# Side-chain swaps in a nanobody against MmarC6_1392

The nanobody covers a largely helical surface of UPF0200 protein MmarC6_1392 from Methanococcus maripaludis, where charged side chains mix with hydrophobic patches, loops and an accessible stretch of strand backbone. All structures and binding changes described here are computational predictions, not experimental observations.

Target sequence: MKLIGITGMPGSGKSAITKLAEKYKIIVVSMGDVVRYETSKQGLRLNPENVGNTAVKLREIHGKEAIAVPCLNYVNEKYKCEDFVIIEGIRSIYEVNYLKKHAELDVIAIHSSPKTRFERLSGRNREDDSNDWNTFVERDERELNFSIGSVISLADYMVVNEGNYMDFMNDLENTFKKVINVI

Starting nanobody: DVQLVESGGGLVQAGGSLRLSCAASGFFLRNYFMYWGRQAPGKGREWVSDISPEGDLIYYASSVKGRFTISRDNAKNTLYLQMNNLKPEDTALYYCVKLDDLYDPDDGVWGQGTQVTVSS

Numbering is sequential along each chain and follows no antibody scheme. Every swap is made in the nanobody, and each design is compared with its parent, the best design so far.

## 1. N31->I

With N31->I in CDR1, predicted binding is weaker. The parent's asparagine lies against target V28 and hydrogen-bonds to its backbone, a bond no isoleucine side chain can make. That loss is a plausible cause, but the variant has no reliable pose to confirm it.

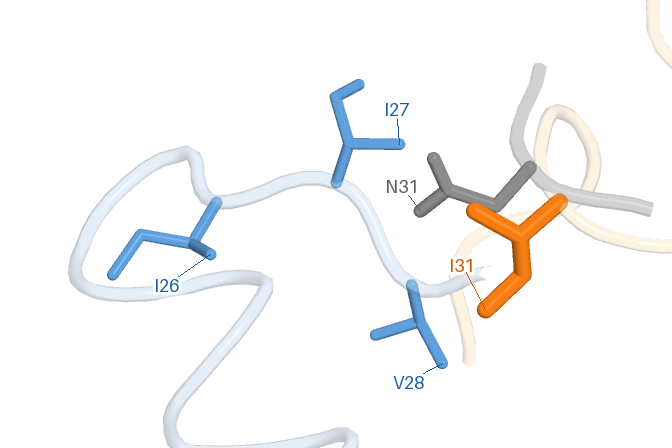
N31->I beside target I26, I27 and V28, with the old side chain gray, the new one orange and target residues blue. Dashes in these pictures mark polar contacts in a single prediction; only those that persist from model to model count as bonds in the text.

## 2. F28->K, Y32->H and Y59->W

The combination F28->K, Y32->H and Y59->W is disfavored by the calculation. In the parent, F28 rests on target E22, Y32 grazes the area around target V28 and E88, and Y59 covers target L44 and R45. The new complex is too uncertain to interpret, and no single swap can be blamed.

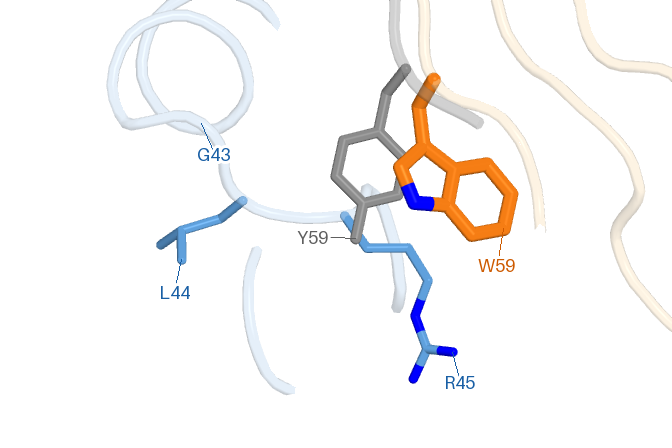
Y59->W beside target G43, L44 and R45.

## 3. Y35->E

Computed binding goes down with Y35->E. The nanobody's tyrosine leans on target L46, and a carboxylate is probably a poor neighbor for that leucine. The model cannot place the variant with confidence.

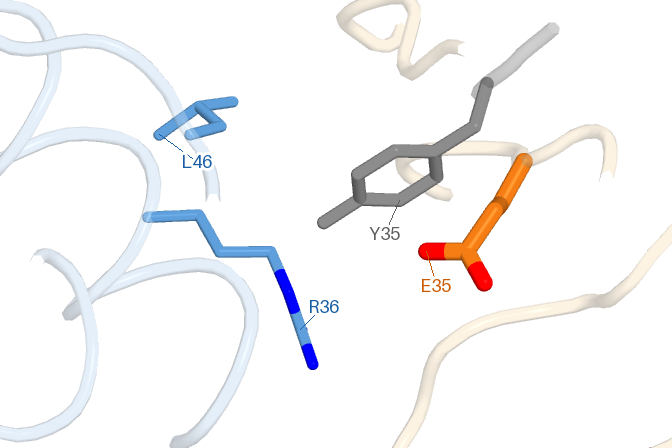
Y35->E with target R36 and L46.

## 4. D56->W, L99->W and D101->E

Together, D56->W, L99->W and D101->E weaken predicted binding. The parent's D56 bonds to target Y37 and K78, its D101 pairs with target R91, and its L99 skims target D33 and R36. Lost charge pairing or added bulk could be responsible, though there is no trustworthy pose to inspect.

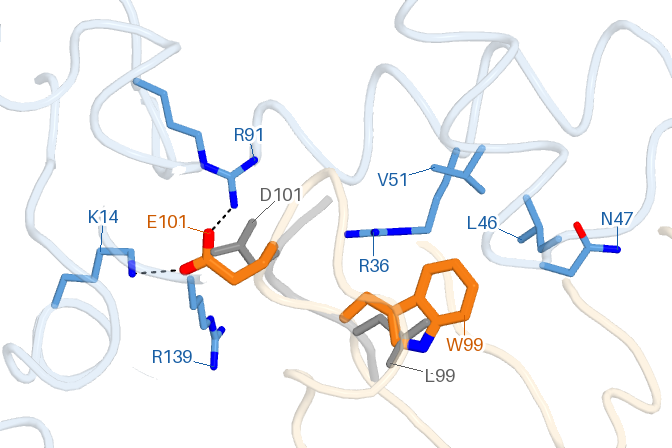
D101->E and L99->W among target residues including R36, R91 and R139.

## 5. F28->L, D56->E and L57->Y

Predicted binding is much stronger with F28->L, D56->E and L57->Y, and this design becomes the parent. The partners hardly change: nanobody L28 still meets target E22, and nanobody E56 keeps the salt bridge to target K78 while giving up the hydrogen bond to target Y37.

The new tyrosine in CDR2 covers target Y37, S40 and K41, as leucine does. Its broad ring may fit that helix face better, but this design alone cannot divide the credit.

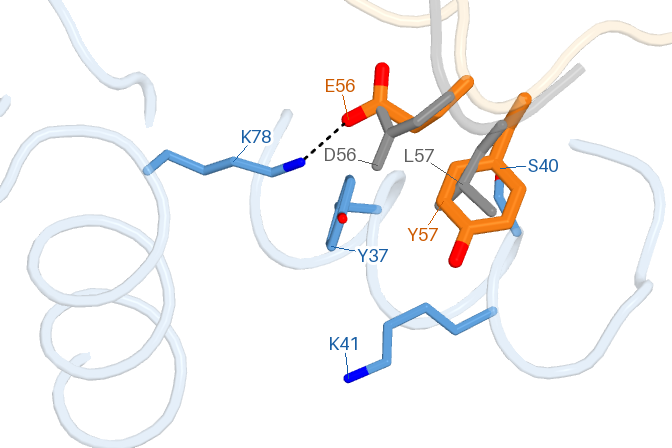
L57->Y and D56->E with target Y37, S40, K41 and K78.

## 6. G26->N, F27->K and P53->M

G26->N, F27->K and P53->M lower computed binding. The methionine reaches target D33, Y37 and Y74, but CDR1 loses both the backbone hydrogen bond from its G26 and the ring contact from its F27 to target T18. The pose shifts, and nanobody N31 no longer bonds to target V28. The disturbance to CDR1 seems to outweigh the added contact.

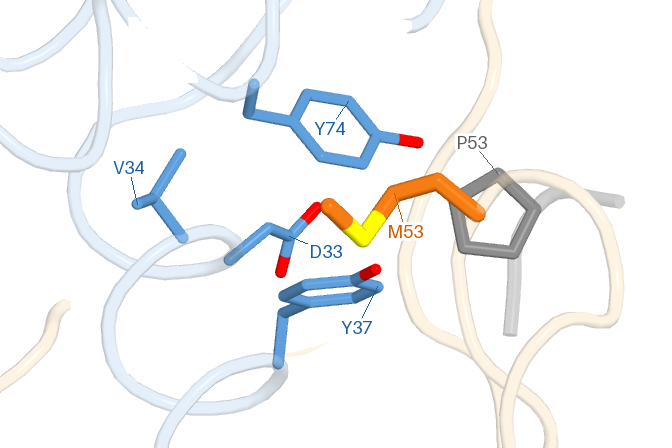
P53->M with target D33, V34, Y37 and Y74.

## 7. L28->F, N31->S and L99->I

The set L28->F, N31->S and L99->I is disfavored by the calculation. Serine keeps the backbone bond to target V28 but lets go of target I27. Phenylalanine adds target K25, and isoleucine stays against target R36. With so much preserved, the contacts offer no clear explanation.

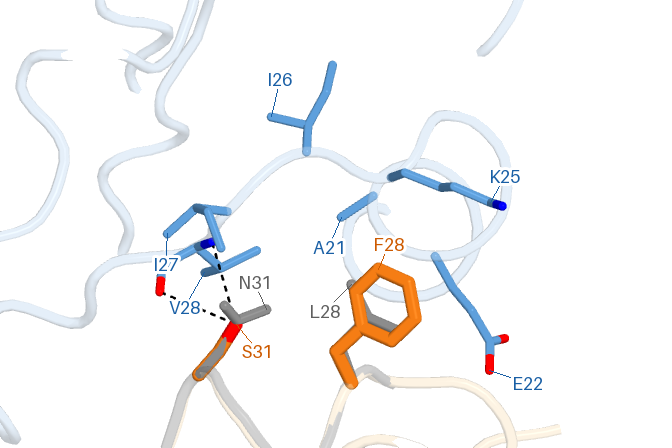
N31->S and L28->F with target residues including E22, K25, I27 and V28.

## 8. E56->D

Reverting with E56->D leaves predicted binding about the same, so the parent keeps glutamate. Both acids pair with target K78, and aspartate also regains the hydrogen bond to target Y37. Either length appears acceptable, which suggests that the gain in design 5 comes mainly from one or both of the other swaps.

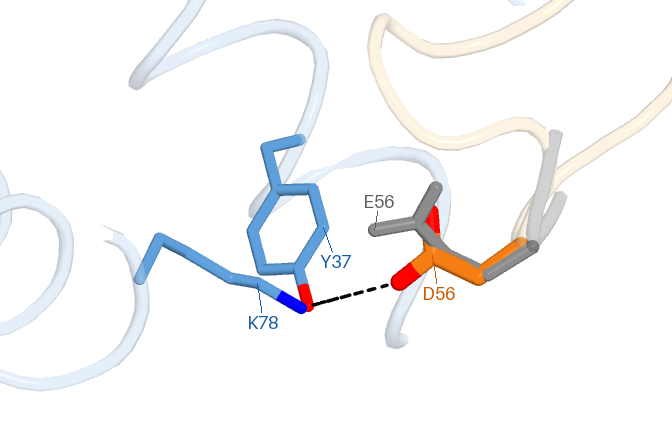
E56->D with target Y37 and K78.

## 9. Y32->H

On its own, Y32->H gives weaker predicted binding. In this parent the tyrosine sits against target V28 and E88 and hydrogen-bonds to that glutamate. Histidine only brushes target V28 and D33, so it is probably too short to do the same job.

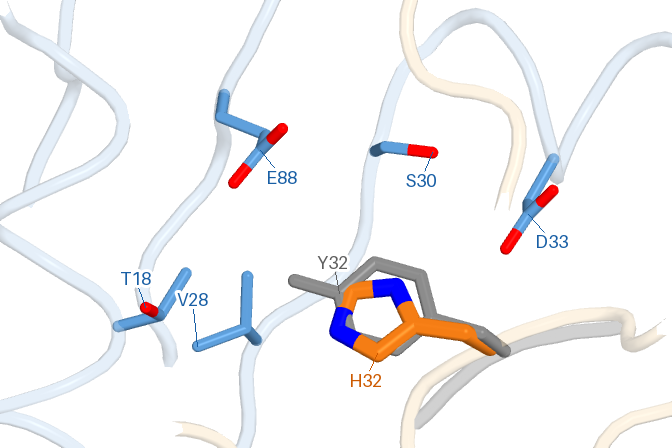
Y32->H with target T18, V28, S30, D33 and E88.

## 10. L102->I

Computed binding goes up sharply with L102->I in CDR3, and the swap is carried forward. Isoleucine keeps leucine's contacts with target V35 and V51 and adds target G32. Nearby, the backbone hydrogen bond to target R36 passes from nanobody D101 to D100. The two side chains are isomers, so shape is the likely reason: branching closer to the backbone may fill this hydrophobic site more snugly.

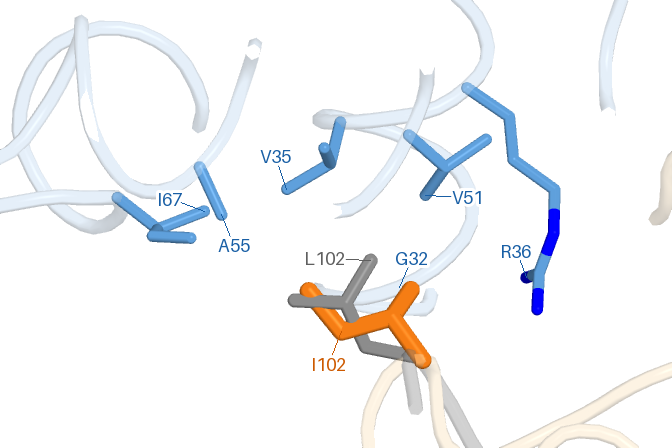
L102->I among target residues including G32, V35, R36 and V51.

## 11. D107->Y

D107->Y makes predicted binding weaker. The ring settles against target R139, which the aspartate scarcely reaches, and nanobody D104 gains a salt bridge to target R142. However, nanobody D100 loses its backbone bond to target R36, and nanobody V2 leaves target K19. Those losses may cancel more than the ring adds.

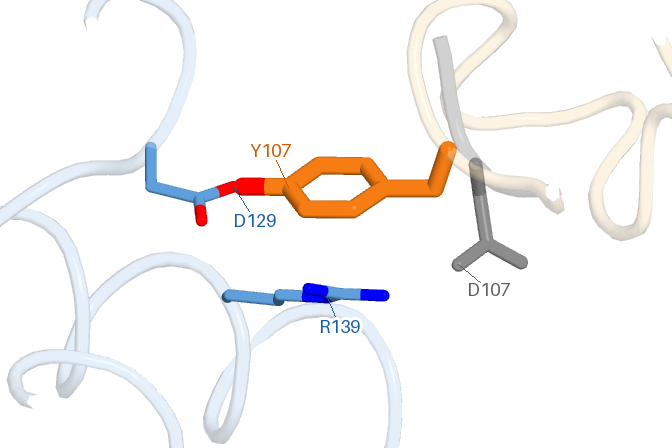
D107->Y with target D129 and R139.

## 12. N31->I

Applied to the current parent, N31->I is strongly disfavored by the calculation. This time the pose is interpretable: isoleucine still touches target V28, but the backbone hydrogen bond and the contact with target I27 are gone. Nanobody G26 and L28 also lose contacts with target K19 and E22, respectively, suggesting that the asparagine helps seat the rest of CDR1.

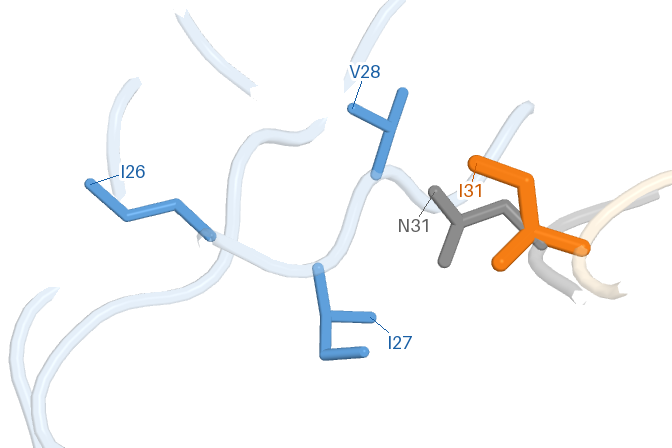
N31->I with target I26, I27 and V28.

## 13. N31->S, Y103->D and D107->Y

Computed binding goes down steeply with N31->S, Y103->D and D107->Y. The parent's Y103 hydrogen-bonds to target R59 and lies against target R91 and F146. Aspartate does none of this, and the salt bridge from nanobody D101 to target R91 also breaks. Removing the ring probably matters, but serine again drops target I27, and D107->Y is already unfavorable alone.

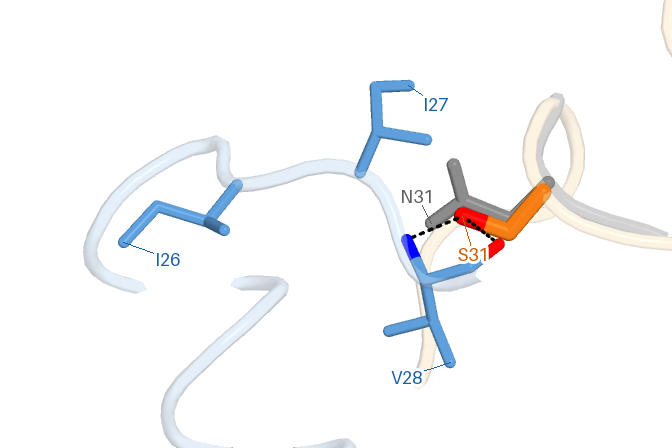
N31->S with target I26, I27 and V28.

## 14. Y59->W

With Y59->W alone, predicted binding is slightly stronger, making this the new parent. Either ring rests on target R45, while nanobody N31 and D50 lose their contacts with target I27 and L46. The larger indole may cover the arginine better, though the contacts do not establish why this helps. The small benefit is invisible in design 2, where other swaps accompany it.

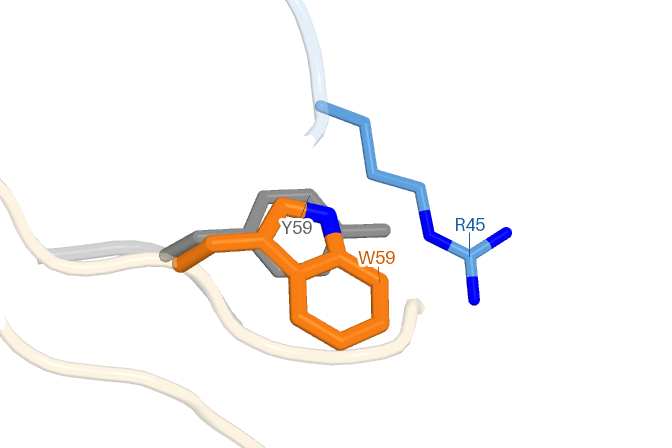
Y59->W beside target R45.

## 15. N31->L

Predicted binding is much weaker after N31->L. Leucine resembles asparagine in size and branching but lacks the amide that bonds to the backbone of target V28. This points to a need for polar chemistry here, although the variant's placement is unresolved.

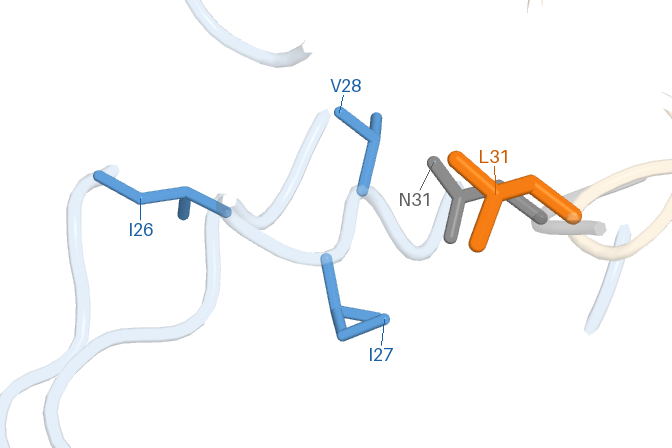
N31->L with target I26, I27 and V28.

## 16. N31->Q

The calculation disfavors N31->Q. Glutamine retains an amide and touches target I27 and V28, yet it misses the backbone hydrogen bond. The salt bridge from nanobody D1 to target K19 disappears too. The extra methylene presumably carries the amide out of position, so length seems to matter along with polarity.

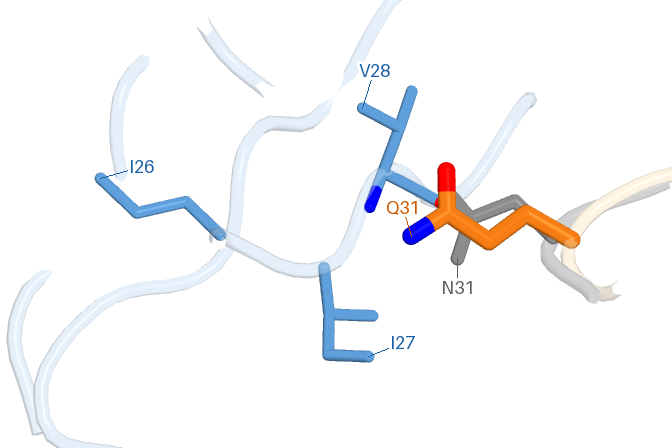
N31->Q with target I26, I27 and V28.

## 17. R30->Y

Computed binding is essentially unchanged by R30->Y, and the swap is not kept. Arginine makes only glancing contact with target K25 and I27, and tyrosine just skims the latter. This position appears peripheral, despite lying next to nanobody N31.

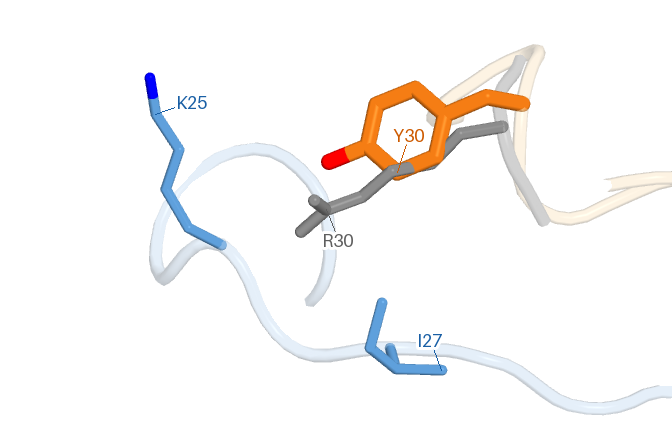
R30->Y with target K25 and I27.

## 18. Y57->L

The reversal Y57->L weakens predicted binding, so tyrosine stays. Both side chains meet target Y37, S40 and K41, but with leucine, nanobody D1 and P105 lose their contacts with target K19 and P48. Isolating this position supports a contribution from tyrosine in design 5, perhaps through fuller coverage of the same partners.

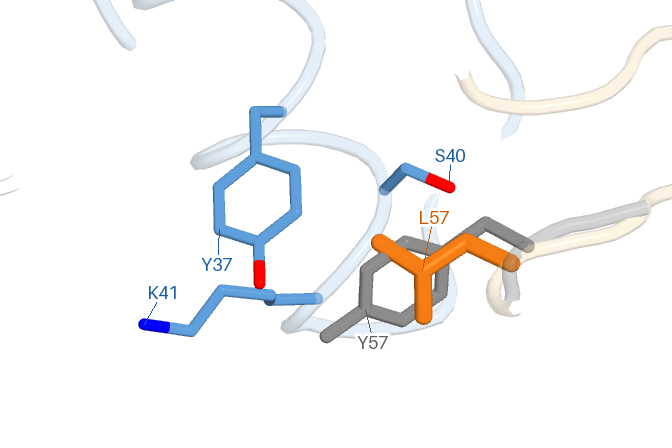
Y57->L with target Y37, S40 and K41.

## What the target wants from a binder

The best overall is design 14, which carries F28->L, D56->E, L57->Y, Y59->W and L102->I. Its predicted binding is much stronger than the starting nanobody's, and its interface is modelled with confidence.

Final nanobody: DVQLVESGGGLVQAGGSLRLSCAASGFLLRNYFMYWGRQAPGKGREWVSDISPEGEYIWYASSVKGRFTISRDNAKNTLYLQMNNLKPEDTALYYCVKLDDIYDPDDGVWGQGTQVTVSS

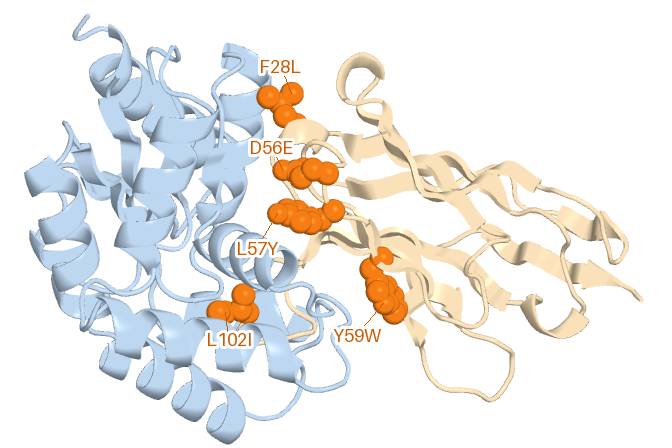
The final complex, with the target pale blue, the nanobody pale orange and side chains that differ from the start as orange spheres.

In CDR1, the predictions favor asparagine at 31, bonded to the backbone of target V28, and tyrosine at 32, long enough to reach target E88. Tyrosine at 35 suits target L46 better than an acid does.

In CDR2, they favor tyrosine at 57 across target Y37, S40 and K41, and mildly prefer tryptophan at 59 against target R45. Either acid at 56 can pair with target K78.

In CDR3, the clearest preference is for beta-branched isoleucine at 102 against target G32, V35 and V51. Nanobody D101 and Y103, which both engage target R91, also look worth keeping, though the evidence comes only from combined swaps.

The calculation argues against hydrophobic or longer side chains at nanobody position 31, histidine at 32, leucine at 57 and tyrosine at 107. It generally favors refining the fit of existing contacts while preserving the hydrogen bonds that seat CDR1.